# Fitting an acidic minibinder to a Capnocytophaga sigma factor sensor

A site that mixes positive charges with exposed nonpolar side chains poses two problems for a binder, which must cover the greasy patches without stranding the charges beside them. The target here, the sensor of ECF-type sigma factor from Capnocytophaga, presented such a surface, with lysines and arginines set among aliphatic and aromatic residues on its helices. The starting design was a highly acidic three-helix minibinder. All structures and binding outcomes were computational estimates, and none was measured.

Target sequence, possibly one domain of the protein: MKLIYTFLLFNLFTFSVFAQKEDSYERIKTLKIGYITEEVSLTAEEAKKFWPIYEKYNKILHDLHTEAKTCRRHGFSKKENLTEKEALEILKKDTELGDKISKISKDKDKELLKVISAQKLVLLKNAERDFHRKLMTQYKNSK

Starting binder sequence: QEEEEEEEEEELFEEIKDEAEELLEQLKENDDEEDAEELEELEIEFEDAIEYADKNGVDDDERQFLIDKLFELIFELQEKK

Predicted complex (target, then binder):
Amino acid sequence: MKLIYTFLLFNLFTFSVFAQKEDSYERIKTLKIGYITEEVSLTAEEAKKFWPIYEKYNKILHDLHTEAKTCRRHGFSKKENLTEKEALEILKKDTELGDKISKISKDKDKELLKVISAQKLVLLKNAERDFHRKLMTQYKNSK
Amino acid sequence: QEEEEEEEEEELFEEIKDEAEELLEQLKENDDEEDAEELEELEIEFEDAIEYADKNGVDDDERQFLIDKLFELIFELQEKK
């Protein structure tokens, strides 16, 4: 019994050290999960269906936003003048990424509405907006 | 009313930006070579997020994404203190 307890504590400590860099993303994700679950009043049954959908679409949106940021950085931060062709390609890609983000956002809402009410979807959008303000307030209070 | 909400969100973004910038400056005063490469990468991500927000006029989804990135930065910088 002592050996098992010691082994579990050691694994928890070791896991934290190895995951430190990714831990910031996972910390924010864990806090957001807790906050959304409470603010939207997700039941256990709803949460089982909600979270796979929410996380799937947010991963896709995260990757698309990252790609859009990278596209704009390379296209707009160059000191050299772009050729007309290069400028058109950057503008085309930026528009395509914006269109994809819009479509994925709409698909996310449609899929979530299959498992939660529209009222809870509105609560979700409010909770997402409020989460960052709450997180900043807690950060400043702990500082 | 809608203008008031946008101003509040913009104020939140600026507050988070200022905190991340302050942490970056504090850590750059530290001459730890082991952290130098990671600090450079974090500074690039910070500058990318700010430049993106400043030049492009972001909607609510983009602002939320950028705030997430800035908080990730803040937590990573706090771990290095």
């Amino acid at each position: 019994m002592k050996l098992i307890y010691t082994f579990l504590l050691f694994n928890l400590f070791t896991f934290s050290v190895f995951a430190q860099k990714e831990d910031s993303y996972e910390r924010i994700k864990t806090l957001k999960i807790g906050y959304i679950t409470e603010e939207v009043s997700l039941t256990a049954e709803e949460a089982k269906k909600f979270w796979p959908i929410y996380e799937k679409y947010n991963k896709i949106l995260h990757d698309l936003h990252t790609e859009a940021k990278t596209c704009r950085r390379h296209g707009f931060s160059k000191k050299e003048n772009l050729t007309e062709k290069e400028a058109l390609e950057i503008l085309k890609k930026d528009t395509e990424l914006g269109d994809k983000i819009s479509k994925i956002s709409k698909d996310k809402d449609k899929e979530l509405l299959k498992v939660i009410s529209a009222q809870k979807l509105v609560l979700l959008k409010n909770a997402e907006r409020d989460f960052h303000r709450k997180l900043m307030t807690q950060y400043k209070n702990s500082k | 009313q809608e203008e008031e909400e946008e101003e509040e969100e913009e104020e939140l973004f600026e507050e988070i930006k200022d905190e991340a910038e302050e942490l970056l400056e504090q850590l750059k005063e530290n001459d730890d070579e082991e952290d130098a490469e990671e600090l450079e990468e974090l500074e690039i991500e910070f500058e990318d997020a700010i430049e993106y927000a400043d030049k492009n006029g972001v909607d609510d989804d983009e602002r939320q994404f950028l705030i997430d990135k800035l908080f990730e930065l803040i937590f990573e910088l706090q771990e290095k203190k």

Each mutant was made from, and compared with, the best design so far, called the reference.

## 1. Glu9Trp + Ile16Val + Ile74Tyr

With Glu9Trp + Ile16Val + Ile74Tyr, the binder was predicted to bind far less avidly. In the reference, binder Glu9 formed a salt bridge with target Arg129, Ile16 grazed target Met136, and Ile74 lay against target Tyr139. The mutant could not be placed reliably, so its contacts were unknown. Lost charge pairing or crowding by the larger rings may have been responsible, and the changes were dropped.

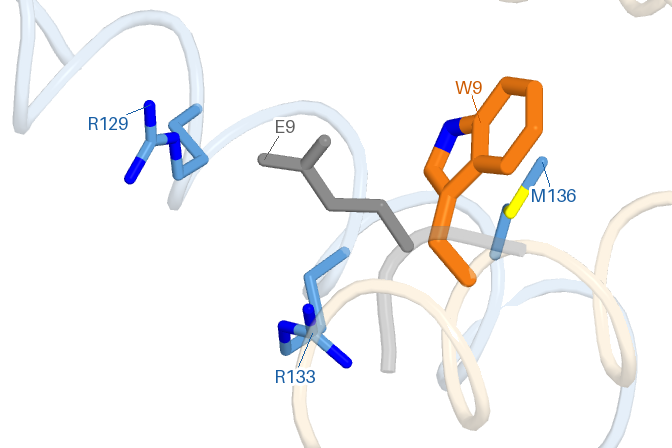
Glu9Trp is shown near target Arg129, Arg133 and Met136, with the old side chain gray, the new one orange and target residues blue. These views use one predicted model apiece and draw its polar contacts as dashes; the description keeps to bonds found in a majority of the models.

## 2. Leu12Phe + Asp61Ser

In the Leu12Phe + Asp61Ser variant, the predicted interaction was roughly preserved. On binder helix 1, Phe12 covered the same target residues as leucine had: His132, Arg133 and Met136. Binder Ser61 gained a hydrogen bond to target His65, and Glu9 a salt bridge to target Arg133, but some packing against target Ser24, Lys69 and Arg72 disappeared. Gains and losses may have cancelled, and the reference stood.

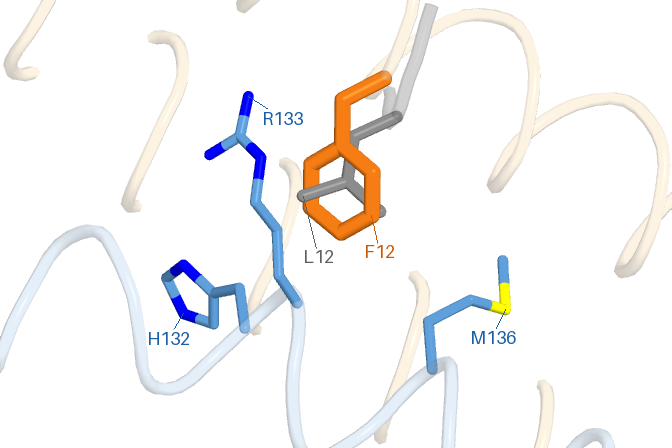
Leu12Phe is shown with target His132, Arg133 and Met136.

## 3. Asp60Glu + Glu79Ser

When Asp60Glu + Glu79Ser was modeled, the stability of the complex was essentially unaffected. At one end of binder helix 3, the longer Glu60 reached target Arg129, whereas aspartate had lacked a steady partner. At the other, Ser79 gave up the salt bridge to target Arg27. This looked like an even trade of ion pairs, and neither change was kept.

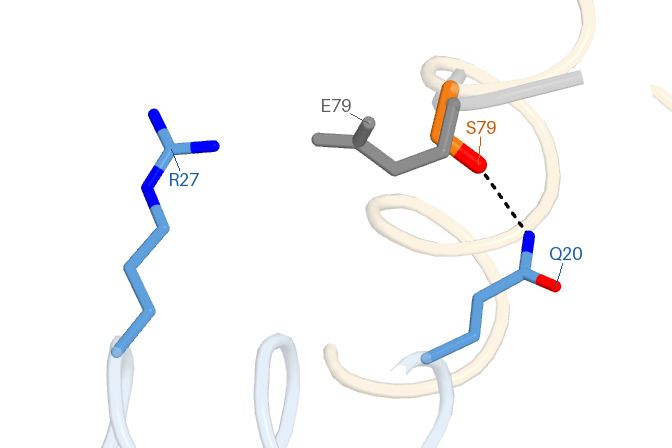
Glu79Ser is shown with target Gln20 and Arg27.

## 4. Glu15Phe + Leu23Ile + Gln64Asp

As far as predicted binding went, Glu15Phe + Leu23Ile + Gln64Asp was detrimental and was discarded. Binder Glu15 had rested on target Met136 while pairing with target Lys140, a double role that phenylalanine cannot fill. Binder Gln64 had contacted target His132, and Leu23 had only brushed target Tyr139. No dependable arrangement emerged for the mutant, leaving the cause unresolved.

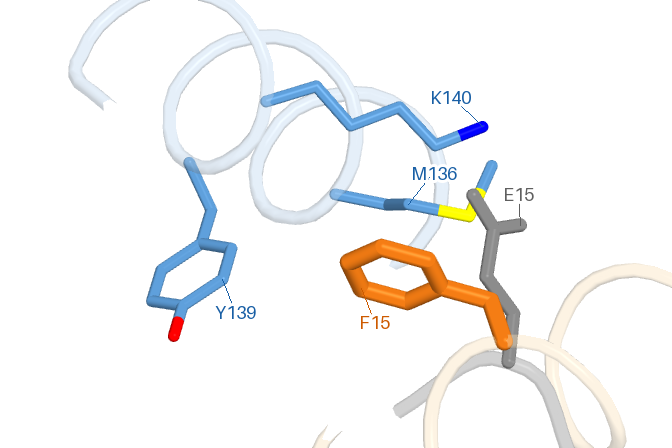
Glu15Phe is shown with target Met136, Tyr139 and Lys140.

## 5. Glu15Met + Phe71Leu + Phe75Ala

Given Glu15Met + Phe71Leu + Phe75Ala, the binder was expected to bind far worse, so the reference stayed. On binder helix 3, Phe71 had covered target His132, Leu135 and Met136, and Phe75 had covered target Arg27, Ile28 and Leu135. The mutant's position was uncertain. Shrinking both side chains plausibly hollowed out this nonpolar contact, although binder Met15 also lacked the charge to pair with target Lys140.

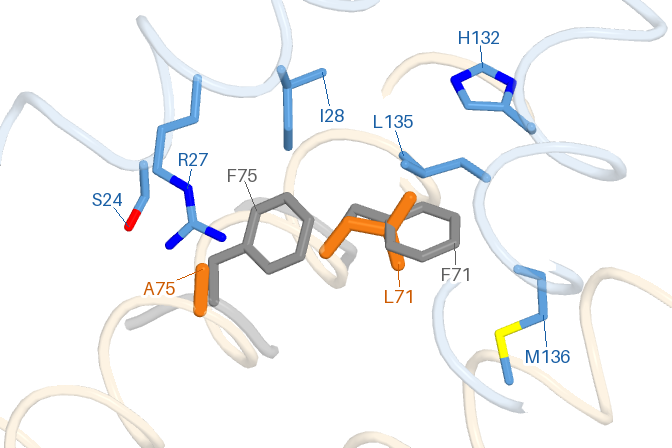
Phe71Leu and Phe75Ala are laid onto the reference pose beside target Ser24, Arg27, Ile28, His132, Leu135 and Met136.

## 6. Asp68Val + Phe75Glu

The Asp68Val + Phe75Glu changes hurt predicted binding severely and were rejected. Binder Asp68 had made a salt bridge to target Lys32 and a hydrogen bond to target His132, neither possible for a valine side chain. No trustworthy complex was obtained, but in the old arrangement binder Glu75 would have brought a charge against target Ile28 and Leu135, probably at a high cost in lost hydration.

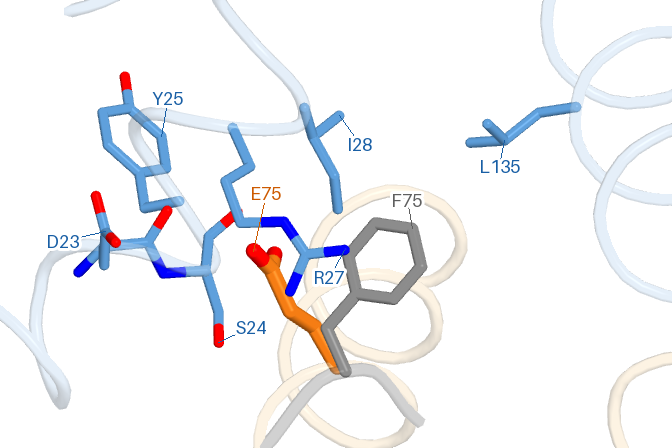
Phe75Glu is laid onto the reference pose beside target Asp23, Ser24, Tyr25, Arg27, Ile28 and Leu135.

## 7. Leu12Glu + Glu51Gln

With Leu12Glu + Glu51Gln, the binder was predicted to bind less avidly, and the pair was dropped. Binder Leu12 had nestled against target His132, Arg133 and Met136, while Glu51 had scarcely reached target Ser77. The new contacts could not be established. Position 12 seemed the likelier cause, since a carboxylate would cover methionine poorly, even with an arginine nearby.

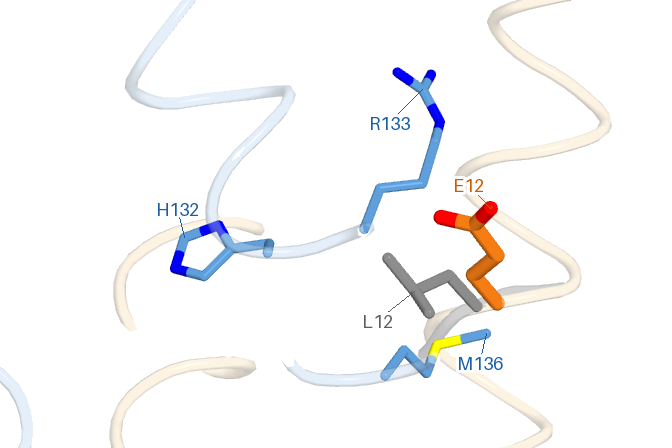
Leu12Glu is shown with target His132, Arg133 and Met136.

## 8. Ala49Leu + Glu72Val + Glu76Gln

In the Ala49Leu + Glu72Val + Glu76Gln variant, the predicted interaction was strengthened, and this mutant became the reference. Binder Val72 met target Tyr25 and Ile28 as glutamate had, but without a charge, which plausibly suited these residues better. Binder Gln76 sat more loosely on target Ser24, and position 49 still only skimmed target Lys69.

Elsewhere, binder Glu51 gained a salt bridge to target Arg73, Asp68 lost its bridge to target Lys32, and Phe65 left target Lys69. None of the three changes could be credited alone.

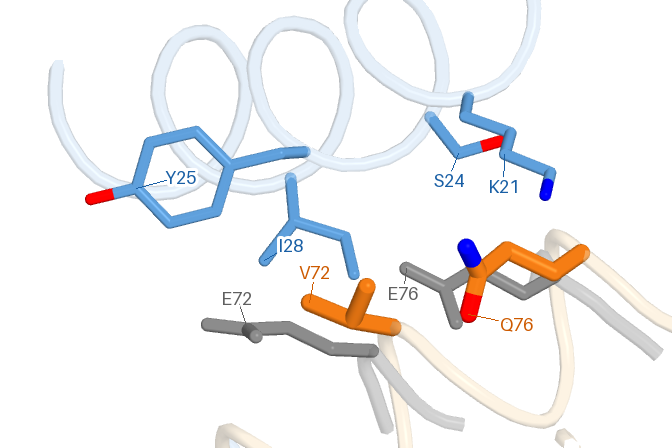
Glu72Val and Glu76Gln are shown with target Lys21, Ser24, Tyr25 and Ile28.

## 9. Asp32Lys + Phe71Ile

When Asp32Lys + Phe71Ile was modeled, the complex was about as stable as before, and the reference held. Binder loop position 32 had no lasting target contact with either charge. Binder Ile71 kept target His132 and Met136 but lost Leu135. New contacts, including binder Ile74 against target Met136, may have compensated for the missing ring.

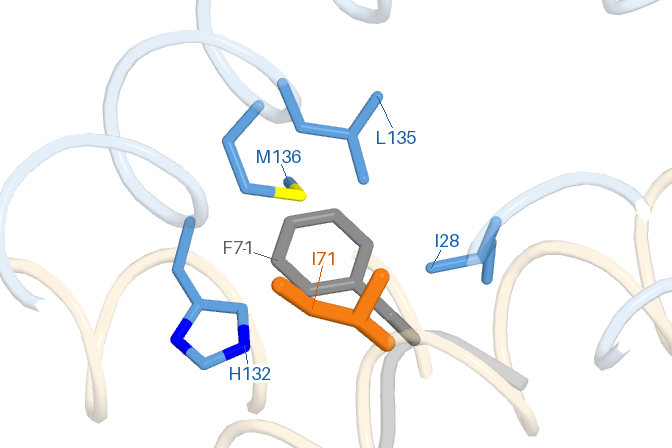
Phe71Ile is shown with target Ile28, His132, Leu135 and Met136.

## 10. Glu38Trp + Glu79Lys

For predicted binding, Glu38Trp + Glu79Lys was about neutral and was not adopted. Binder Trp38 lost glutamate's salt bridge to target Lys21, but binder Glu45 took it over. Reversing the charge at binder position 79 switched its partner from target Arg27 to target Asp23. Having alternative partners within reach probably cushioned both changes.

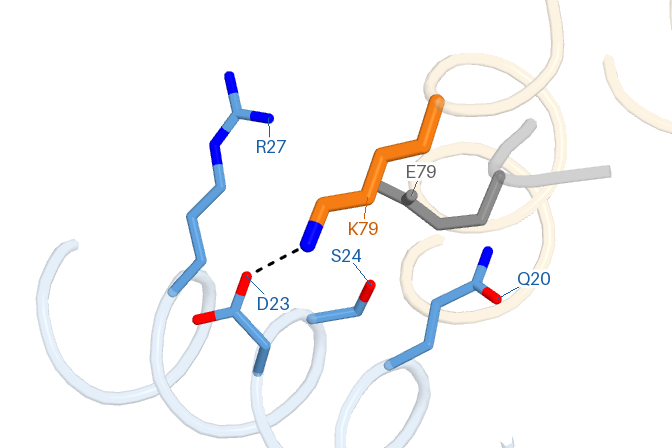
Glu79Lys is shown with target Gln20, Asp23, Ser24 and Arg27.

## 11. Leu23Phe + Gln78Met

Given Leu23Phe + Gln78Met, the binder was expected to bind far worse, and both changes were discarded. Binder Gln78 had leaned on target Tyr139 and hydrogen-bonded to it, with binder Leu23 touching it lightly. The mutant found no convincing placement. Methionine could not have reproduced that hydrogen bond, and phenylalanine may have crowded the same tyrosine.

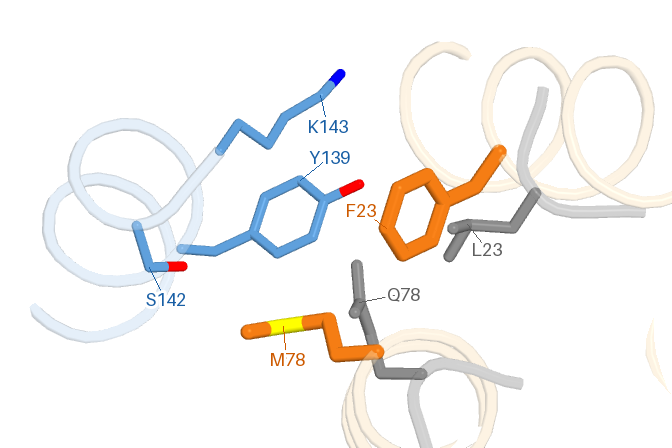
Gln78Met and Leu23Phe are shown with target Tyr139, Ser142 and Lys143.

## 12. Glu8Leu + Leu12Phe

The Glu8Leu + Leu12Phe changes helped predicted binding and entered the reference. Binder Phe12 offered a broader face than leucine to target His132, Arg133 and Met136. Binder position 8 went from a glancing contact to a backbone hydrogen bond with target Arg133, which also gained a salt bridge from binder Glu9. Binder Gln76 added a backbone hydrogen bond with target Ser24, while Asn56 left target Arg72. Since Phe12 had brought no net gain in mutant 2, any benefit from it seemed to depend on the surrounding sequence.

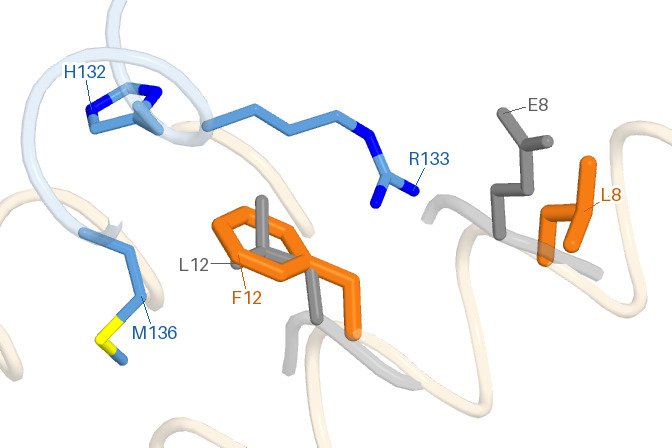
Leu12Phe and Glu8Leu are shown with target His132, Arg133 and Met136.

## 13. Leu8Glu + Val58Leu

With Leu8Glu + Val58Leu, the binder was predicted to bind more avidly, making this mutant the reference. The restored binder Glu8 kept the backbone hydrogen bond with target Arg133, so that bond had not required leucine. Binder loop position 58 had no steady target partner before or after, and Glu19 lost its packing against target Lys143. These contacts did not explain the gain.

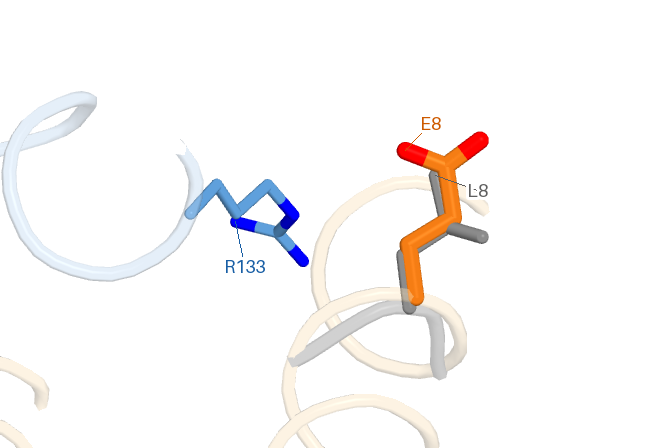
Leu8Glu is shown with target Arg133.

## 14. Asp32Lys + Asp48Glu + Tyr52Asp

In the Asp32Lys + Asp48Glu + Tyr52Asp variant, the predicted interaction was weakened, so the reference stayed. On binder helix 2, Asp48 had formed salt bridges with target Lys69 and Arg73, whereas Glu48 hardly reached Arg73. Binder Asp52 took over both bridges but lost tyrosine's packing and hydrogen bond with target Arg72. That loss may have outweighed new contacts with target His62 and Lys143. Binder position 32 remained uninvolved.

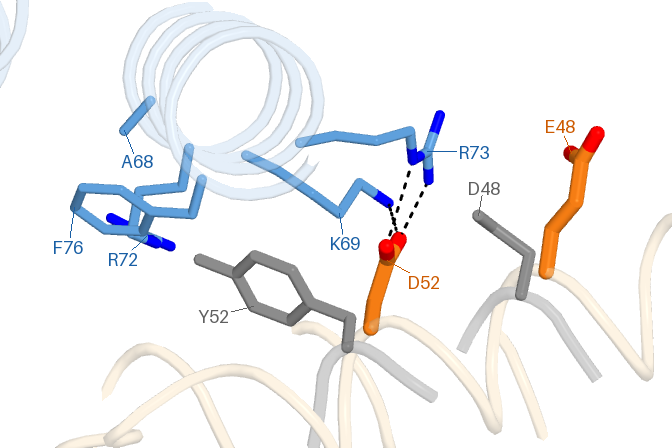
Tyr52Asp and Asp48Glu are shown with target Ala68, Lys69, Arg72, Arg73 and Phe76.

## 15. Glu5Ile + Tyr52Asp

When Glu5Ile + Tyr52Asp was modeled, the complex was destabilized, and the changes were dropped. Binder position 5 made no consistent target contact in either form. Binder Asp52 still touched target Lys69 but again lost target Arg72, while Asp48 lost its bridge to target Lys69 and Val72 its contact with target Tyr25. Together with mutant 14, this suggested that tyrosine served this basic patch better than an extra negative charge.

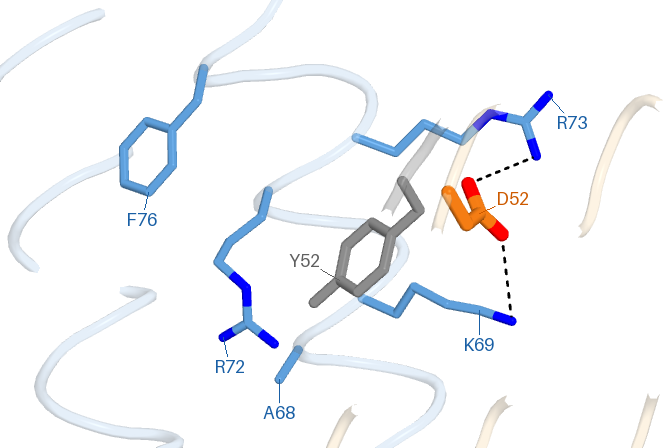
Tyr52Asp is shown with target Ala68, Lys69, Arg72, Arg73 and Phe76.

## 16. Ile16Val + Glu38His

As far as computed binding went, Ile16Val + Glu38His was about neutral and was not kept. Binder Val16 still reached target Met136 despite being one carbon smaller. Binder His38 gave up the contacts that Glu38 had made in this reference with target Phe13 and Val17, suggesting that they contributed little.

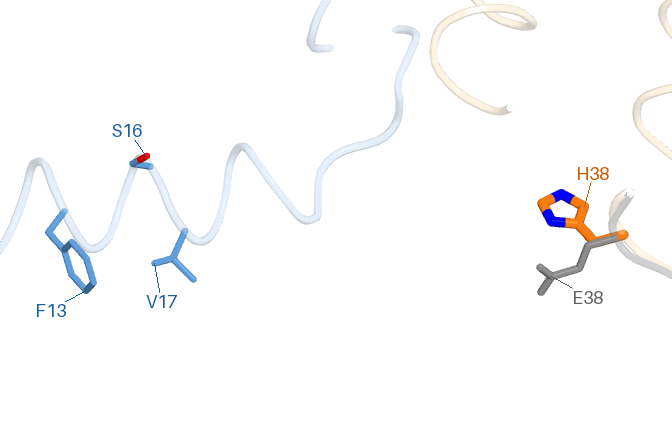
Glu38His is shown with target Phe13, Ser16 and Val17.

## 17. Glu38His + Glu62Asp

Given Glu38His + Glu62Asp, the binder was expected to bind worse, and the reference stood. Binder His38 again left target Phe13 and Val17, a loss tolerated in mutant 16, so suspicion fell on Asp62. It kept glutamate's salt bridge to target Arg72 and added a hydrogen bond to target His65, but binder Phe65 lost contact with target Thr66. The shorter acid may have held its bridge at the expense of nearby packing.

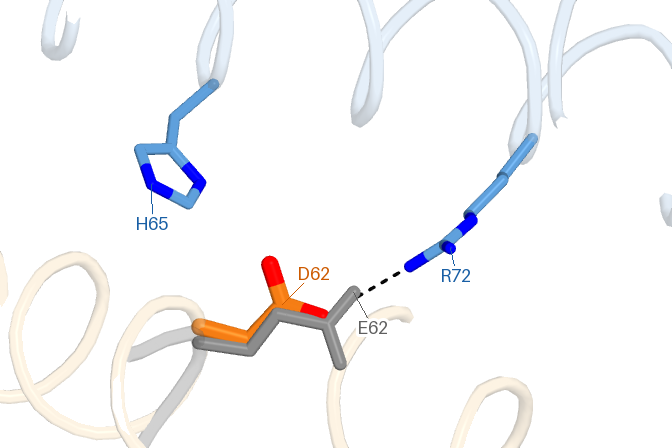
Glu62Asp is shown with target His65 and Arg72.

## The resulting design

Mutant 13 was the best overall and was predicted to bind far better than the starting design, with moderate confidence in its modeled interface. It carried Leu12Phe + Ala49Leu + Val58Leu + Glu72Val + Glu76Gln.

Final binder sequence: QEEEEEEEEEEFFEEIKDEAEELLEQLKENDDEEDAEELEELEIEFEDLIEYADKNGLDDDERQFLIDKLFVLIFQLQEKK

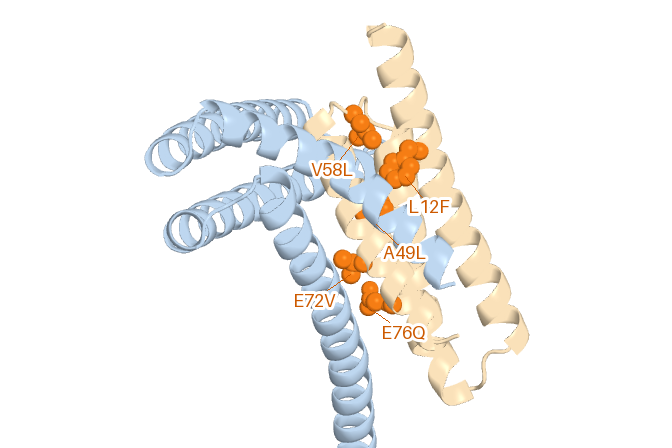
The whole final complex is shown with the target pale blue, the binder pale orange and side chains that differ from the start as orange spheres.

## What this target wants from a binder

The predictions favored a nonpolar center, with binder Phe12, Ile16 and Phe71 around target Met136, and binder Val72 and Phe75 over target Ile28. Somewhat smaller hydrophobic residues appeared acceptable at positions 16 and 71. Around this center they favored hydrogen-bonding side chains, with binder Gln64 and Asp68 engaging target His132, and binder Glu19 and Gln78 engaging target Tyr139.

At the basic patches, the favored design paired binder Glu9, Glu15, Asp48 and Glu62 with target Arg133, Lys140, Arg73 and Arg72, respectively, and laid binder Tyr52 against target Lys69 and Arg72. Binder positions 38 and 79 appeared more forgiving.

Because every mutant combined changes, advice on single positions remained an inference. The predictions argued against putting an acid at binder position 12, 52 or 75, shrinking Phe75, removing the polar groups at 15, 68 or 78, adding bulk at 9, 23 or 74, and altering the length of the acids at 48 and 62.